Designing a nanobody against ribosomal protein bS6

The nanobody covers a patch of beta strands and neighboring loops on bS6, a protein of the bacterial small ribosomal subunit. This surface mixes aromatic and aliphatic side chains with a few charged ones.

Target sequence: MNAYELTVVLPGKITPAKKKQVLEKIESLIKTLKGKVKKIEEWGEIELAYTIKKNTTGFFLHFILELESKSGKILNSKFRLEEDIIRYLLIKGGDL

Starting nanobody: QVQLQESGGGLVQAGGSLRLSCAASGRTSSINVMGWFRKAPGKEREFVAAILLGLGAIYYADSVKGRFAFSRDNAKNTVYLQMNSLKPEDTAVYYCVAKPRISNFFSNKEGYDYWGQGTQVTVSS

Here is the predicted structure of the unmutated complex.
């Protein structure tokens, strides 16, 4: 188990219902990976430096997680299939 | 270590423009956020703007939104702050900042590990 930061970007104009669905999917996936969600922050709608999948803004969710180091490949494969996740970044924390 | 070098400060009349630059050197591959804070006399350091490098998010303080434009040159590890429609209240020492971790939202000065030495911007009436 290691500390990780996950930042997930949804379309900036995402509906509350779709946001809730994506949040639930992410939390369920972390539980399936035997990880823990330590903190969730909604940063809200933020301007993007360039258009991503026709979006000029993104709705940002930031997670503090505990995961096994091999979980990254599984997260990548699942997030690629999720229509409402337009981008994400997973970085290892706590070891700096 | 990461070193940050600001340039482009100076004296300008109200309504004028300046462009600040910040070049990062050293162990820059671990940096995920770069940005700018400023310190005016008698005030605490305040957030100006930041970019989340890997995700392309740009965030501005309300006081500068629409007047300042943040940009980046990927090839040079350099970020820029184009400051337009300058006001006397923009007078401050401007600090380039950087951090490896994404946590501690952009406006939280305590989250930034690396600080440049600052460049003076003076806006005269």
């Amino acid at each position: 188990m290691n500390a990780y930061e996950l930042t997930v970007v949804l379309p900036g104009k995402i509906t509350p219902a779709k946001k809730k669905q994506v949040l639930e999917k992410i939390e369920s996936l972390i539980k399936t990976l035997k990880g823990k969600v330590k903190k969730i922050e909604e940063w809200g709608e933020i301007e993007l430096a360039y258009t991503i999948k026709k979006n000029t803004t993104g709705f940002f969710l930031h997670f503090i997680l505990e995961l096994e180091s091999k979980s990254g490949k599984i997260l990548n494969s699942k997030f690629r299939l999720e229509e409402d996740i337009i981008r994400y970044l997973l970085i290892k924390g706590g070891d700096l | 270590q990461v070193q940050l070098q600001e340039s482009g400060g100076g004296l300008v009349q109200a309504g004028g423009s300046l462009r600040l630059s910040c070049a990062a050197s050293g162990r820059t591959s671990s940096i995920n956020v770069m940005g700018w804070f400023r310190k005016a006399p008698g005030k605490e350091r305040e957030f100006v703007a930041a970019i989340l490098l890997g995700l392309g998010a740009i965030y501005y303080a309300d006081s500068v939104k629409g007047r300042f434009a943040f940009s980046r040159d990927n090839a040079k590890n350099t970020v820029y702050l184009q400051m337009n429609s300058l006001k006397p209240e923009d007078t401050a020492v401007y600090y380039c900042v950087a951090k490896p971790r994404i946590s501690n939202f952009f406006s939280n000065k305590e989250g930034y590990d690396y600080w440049g030495q600052g460049t003076q911007v003076t806006v005269s009436s």

At the start, the nanobody's CDR2 loop lays L55 across the strands and forms backbone hydrogen bonds with target E47 and A49, while CDR3 sits by target E5 and W43. Each candidate makes substitutions in the best design so far. All structures and outcomes here are computed predictions, not measurements.

The I58S+F106G candidate is predicted to underperform the starting design. S58 loses the backbone hydrogen bond to target E47 and the packing on A49. Binder F106 only grazed the target, so position 58 is the likelier cause, though neither change is isolated.

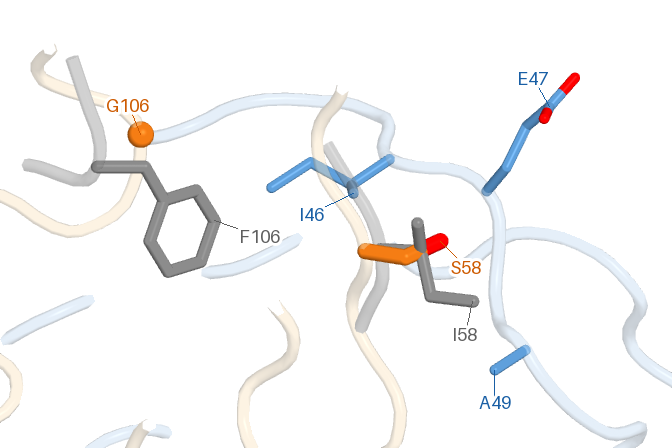
I58S+F106G near target I46, E47 and A49, with old side chains gray, new ones orange and target residues blue. Each close-up shows one of several predicted models, with close polar atoms joined by dashes; the text counts only contacts that most of the models share.

With N32V+L55E+R101A, much of the predicted affinity is lost, and no reliable pose emerges. Glutamate puts a charge where L55 lay against target V9, F60 and L89, and alanine cannot keep R101's salt bridge to target E5. Either could be costly.

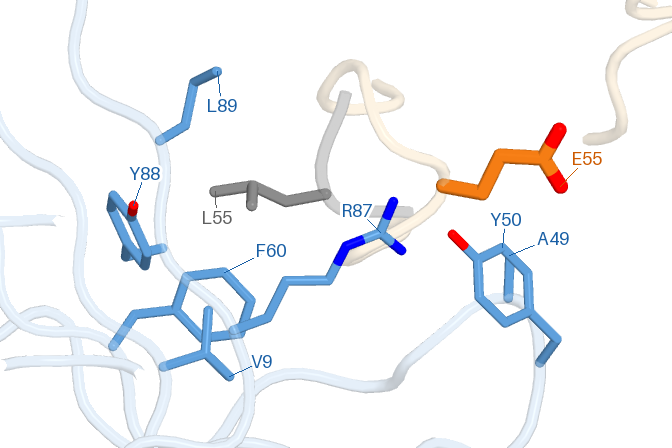
L55E laid onto the earlier pose, near target V9, F60, R87 and L89.

L55P+A57V+F105N greatly weakens the modelled interaction, leaving the nanobody's placement uncertain. All three original residues touched target aromatics: L55 and A57 met F60, and F105 met W43. Proline may also distort CDR2.

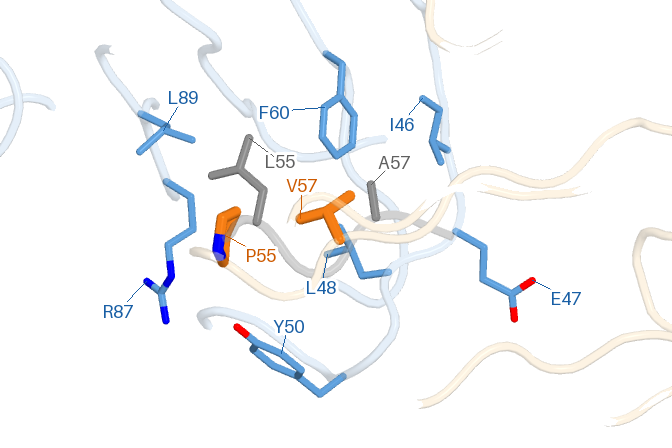
L55P+A57V near target L48, Y50, F60 and L89.

Should L52F+G54D+I58R be made, recognition is expected to deteriorate sharply. Yet F52 gains packing on target W43 and F60, and R58 forms a salt bridge with E47. Binder L55 does leave target V9, but the contacts hardly explain so large a drop.

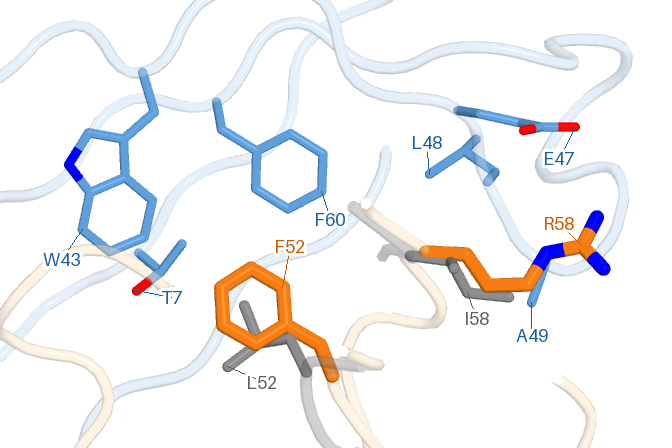
I58R+L52F near target W43, E47, A49 and F60.

Predicted binding for N32F+L55D falls far below that of the starting design. No dependable pose results. As with glutamate, burying an acid at position 55 against a largely nonpolar patch is a plausible penalty, though F32 may contribute.

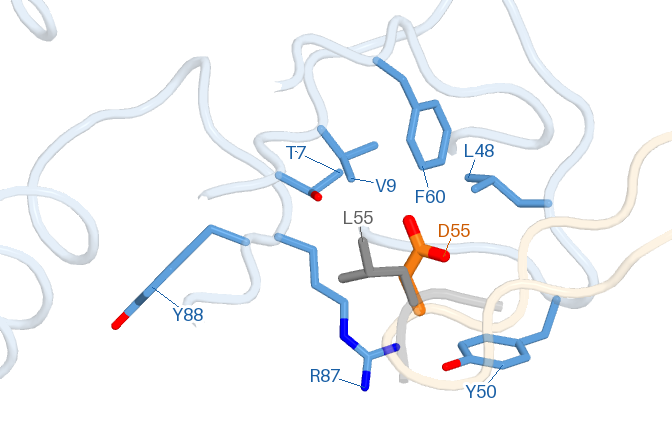
L55D laid onto the earlier pose, near target T7, V9, F60 and R87.

As a result of L55F+G56L, computed affinity drops. F55 keeps leucine's partners and L56 adds packing on target Y50, while binder F105 loses target I46. The extra bulk in CDR2 may shift the fit elsewhere.

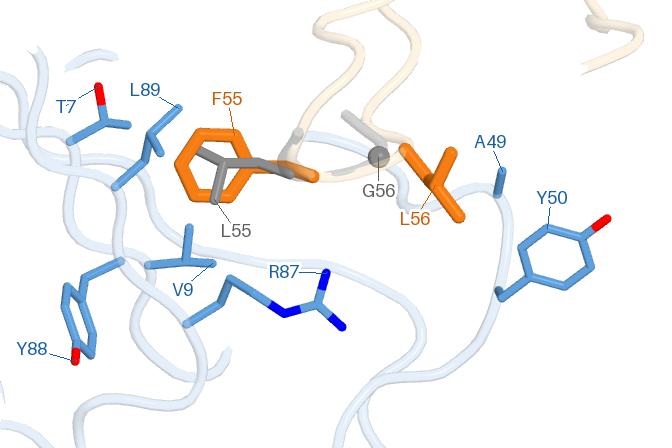
L55F+G56L near target V9, A49, Y50 and L89.

The thing to know about L52M+A57F+I102K is that it severely weakens the predicted interaction. The pose becomes unreliable. I102 nestled among target W43, H62, L89 and I91, probably a poor home for lysine's charge, and F57 may crowd target F60.

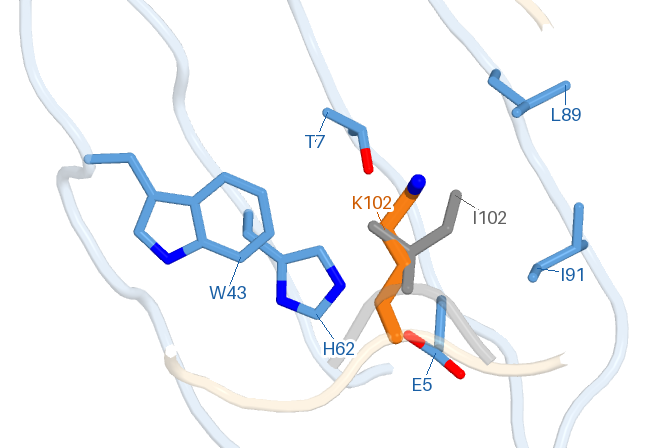
I102K laid onto the earlier pose, near target W43, H62, L89 and I91.

With I58L+R101N+F105L, modelled recognition deteriorates. L58 adds packing on target E47, but N101 gives up the salt bridge to E5 and L105 lets go of W43 and I46. Binder L55 also loses target V9, and these losses may outweigh the gains.

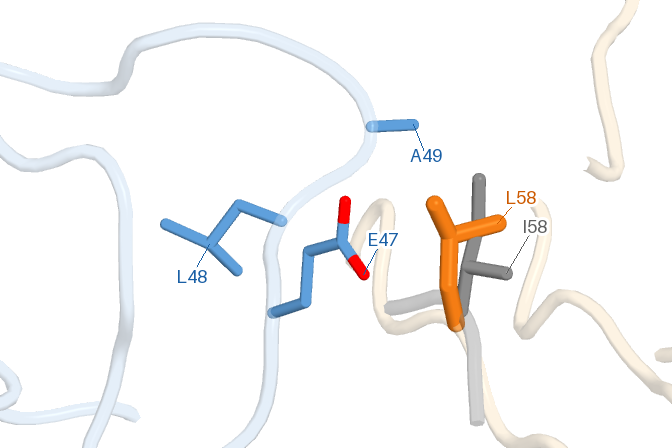
I58L beside target E47, L48 and A49.

The N32L+G56Q+A57D candidate is predicted to bind far less well than the starting design. Without a trustworthy pose the cause is uncertain, but aspartate brings charge and bulk to where A57 rested on target F60.

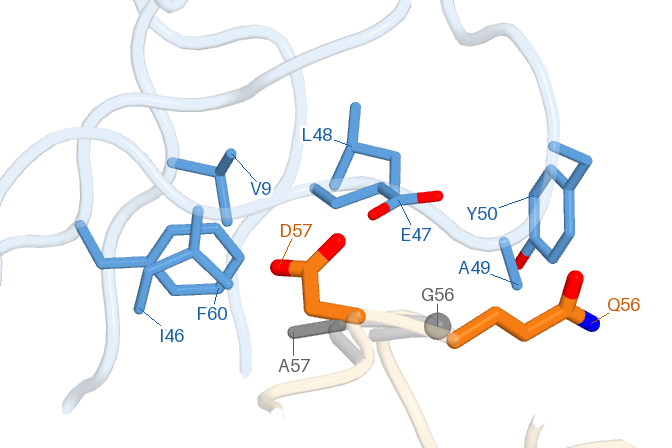
A57D+G56Q laid onto the earlier pose, near target L48, A49, Y50 and F60.

S103N+F105I costs a great deal of predicted affinity. N103 retains the backbone hydrogen bond to target E5, but I105 makes no lasting contact, and binder L55 slips off target V9. Isoleucine may lack the ring's reach toward target W43 and I46.

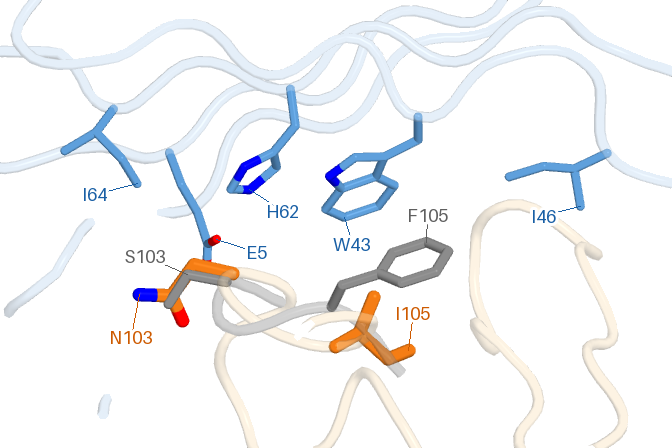
S103N+F105I near target E5, W43 and I46.

L52I+F105Y weakens the computed interaction. Position 52 stays marginal, while Y105 loses target W43 and I46 despite keeping a ring. Its added hydroxyl may suit that nonpolar spot poorly.

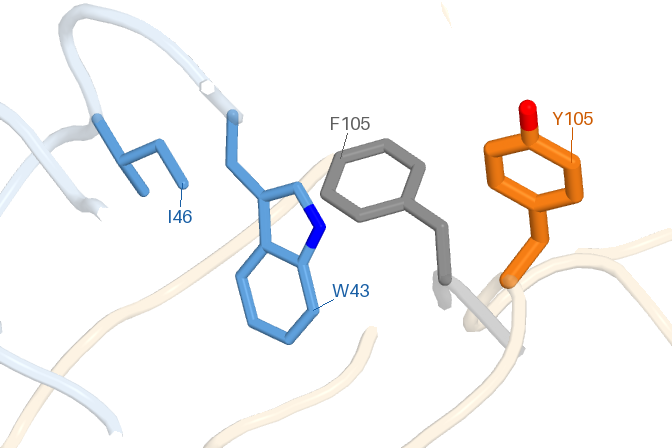
F105Y near target W43 and I46.

Should G54A+I58L be made, recognition is predicted to improve. A54 gains packing on target L89, and its backbone hydrogen bond moves from target R87 to Y50. L58 keeps its backbone bond to target E47 and now packs against that residue as well as A49. These modest nonpolar gains seem to offset the loss of binder R101's salt bridge to target E5. Both substitutions carry forward, with their separate contributions unknown.

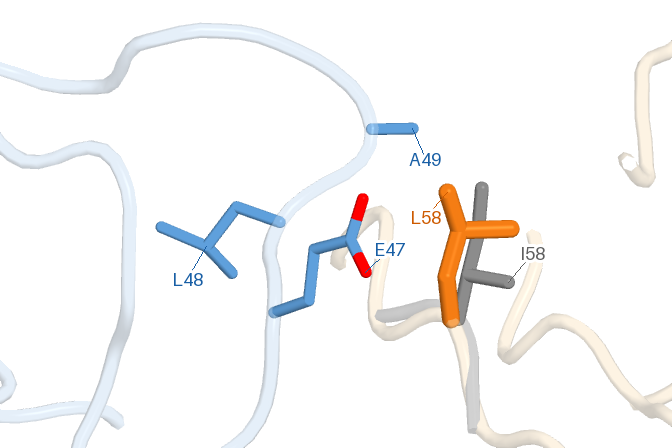
I58L beside target E47, L48 and A49.

The P100V+S103A candidate underperforms this new best design in predicted binding. V100 still only brushes target I91, and A103 keeps the backbone bond to E5. Binder I102 loses target L89, perhaps because removing proline loosens CDR3.

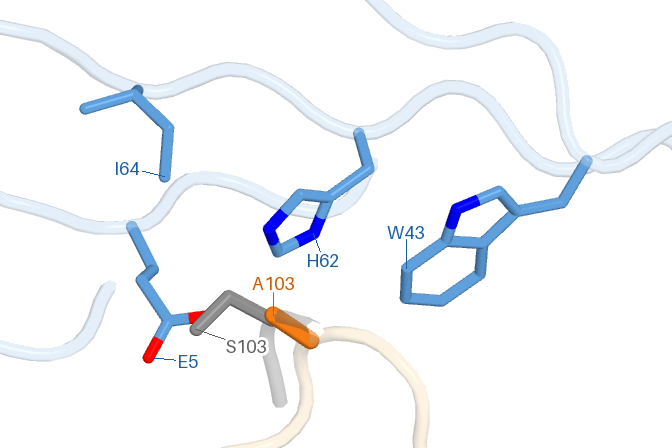
S103A near target E5, W43 and H62.

As a result of A54G+L58T+F105R, modelled affinity falls steeply. Packing disappears between position 54 and target L89, position 58 and E47, and position 105 and W43. Binder I102 also loses its backbone bond to target E5, so both loops give up ground.

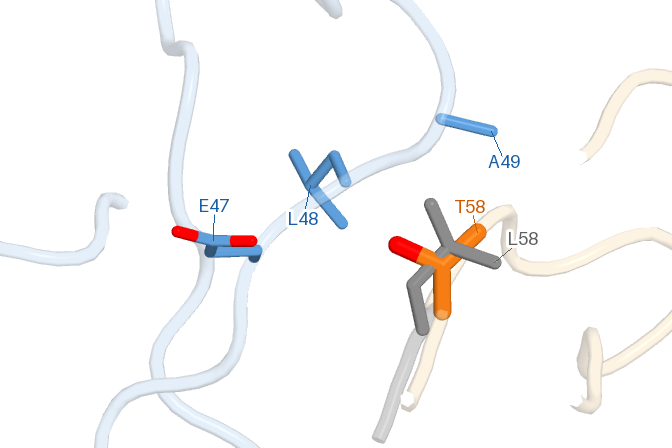
L58T beside target E47, L48 and A49.

L58Q+R101T+I102H weakens the predicted interaction. H102 gains a hydrogen bond to target T7 but loses H62 and L89, and Q58 stops packing on E47. New polar contacts apparently fail to repay the lost packing.

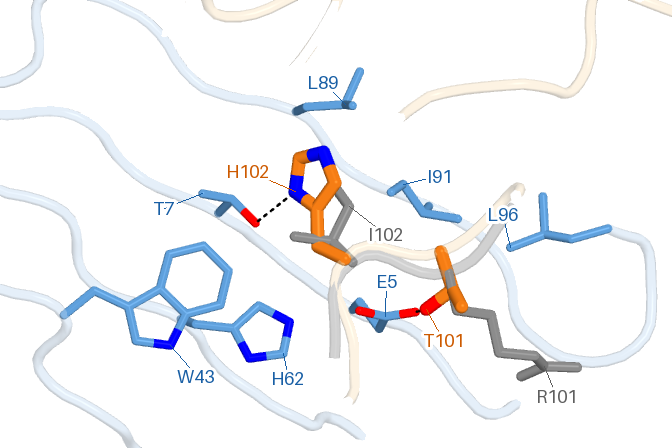
I102H+R101T near target E5, T7, W43, H62 and L89.

With N32M+G56Y, recognition is expected to deteriorate. M32 packs on target I91 and Y56 on A49, Y50 and R87, while binder A54 loses target L89. With mostly gains on show, the contacts offer no clear explanation.

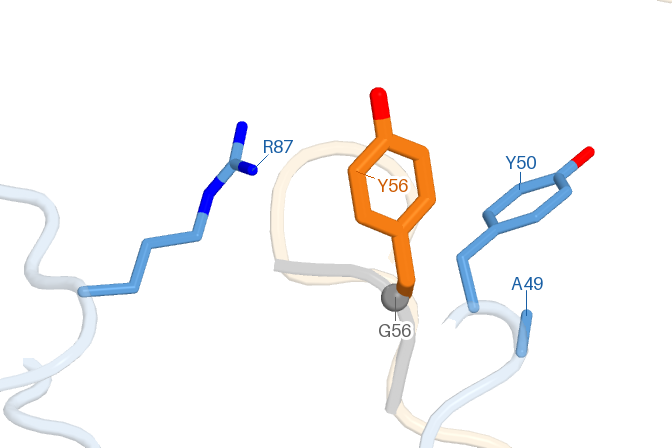
G56Y near target A49, Y50 and R87.

The I51W+A57G+S103A candidate is predicted to outperform the best design so far. The altered residues gain little themselves: W51 only skims target A49, G57 no longer packs on F60, and A103 keeps the backbone bond to E5. Elsewhere, binder N32, L52 and Y59 settle onto target L89, F60 and I46 respectively, while binder A54, L55 and I102 shed some packing. This suggests that the loops reseat. No single substitution can take the credit, and all three carry forward.

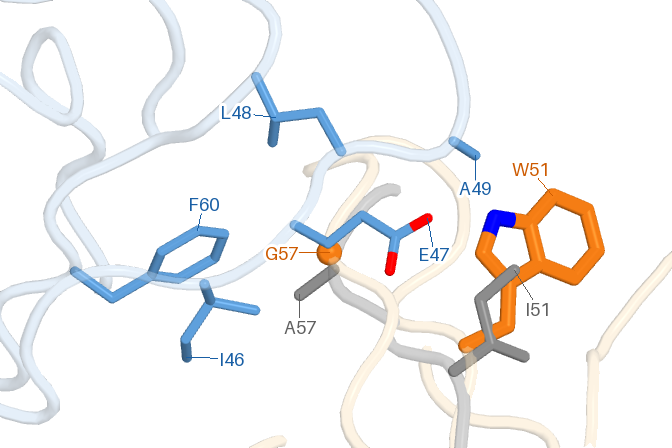
A57G+I51W near target I46, A49 and F60.

With L52V+I102Q+F105Y, a large share of computed affinity is lost. The shorter V52 no longer reaches target F60, and both Q102 and Y105 come away from target W43. Losing contact with these two aromatics probably outweighs the packing gained elsewhere.

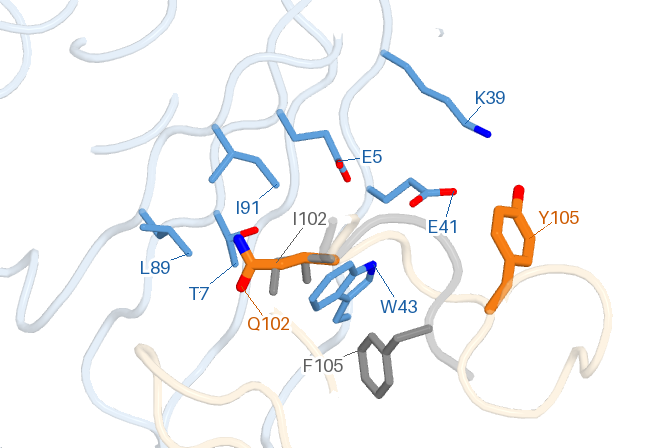
I102Q+F105Y near target E5, K39, E41, W43 and L89.

The best design overall is I51W+G54A+A57G+I58L+S103A, predicted to bind far better than the start, with a confidently modelled interface.

Final nanobody: QVQLQESGGGLVQAGGSLRLSCAASGRTSSINVMGWFRKAPGKEREFVAAWLLALGGLYYADSVKGRFAFSRDNAKNTVYLQMNSLKPEDTAVYYCVAKPRIANFFSNKEGYDYWGQGTQVTVSS

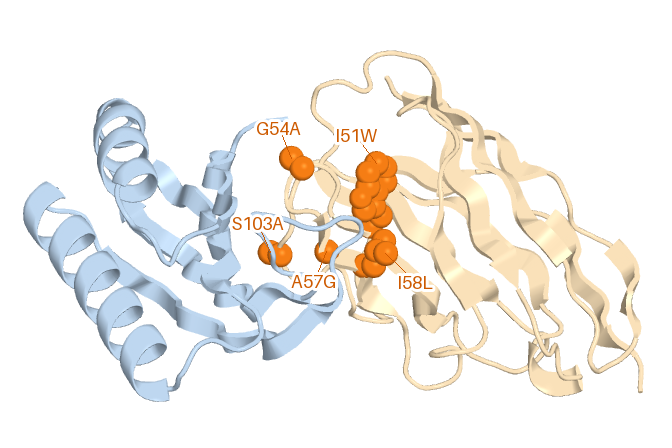
The final complex, with the target pale blue, the nanobody pale orange and side chains that differ from the start as orange spheres.

The predictions favor nonpolar packing held in register by backbone hydrogen bonds. In CDR2, that means leucine at 55 against target T7, V9, Y88 and L89, leucine at 52 on target F60, and small residues at 54 and 57. Glycine at 56 and leucine at 58 pair with the target backbone at A49 and E47. In CDR3, isoleucine at 102 and phenylalanines at 105 and 106 cover target W43. Positions 102 and 103 bond to target E5 through their backbones, so alanine can serve at 103.

The predictions disfavor charge at binder positions 55 and 57, polar replacements at 102, larger residues at 56 and every tested replacement of F105, although these changes always come alongside others. An added salt bridge or hydrogen bond is no guarantee of better predicted binding, especially when it comes with lost packing on target V9, W43 or L89.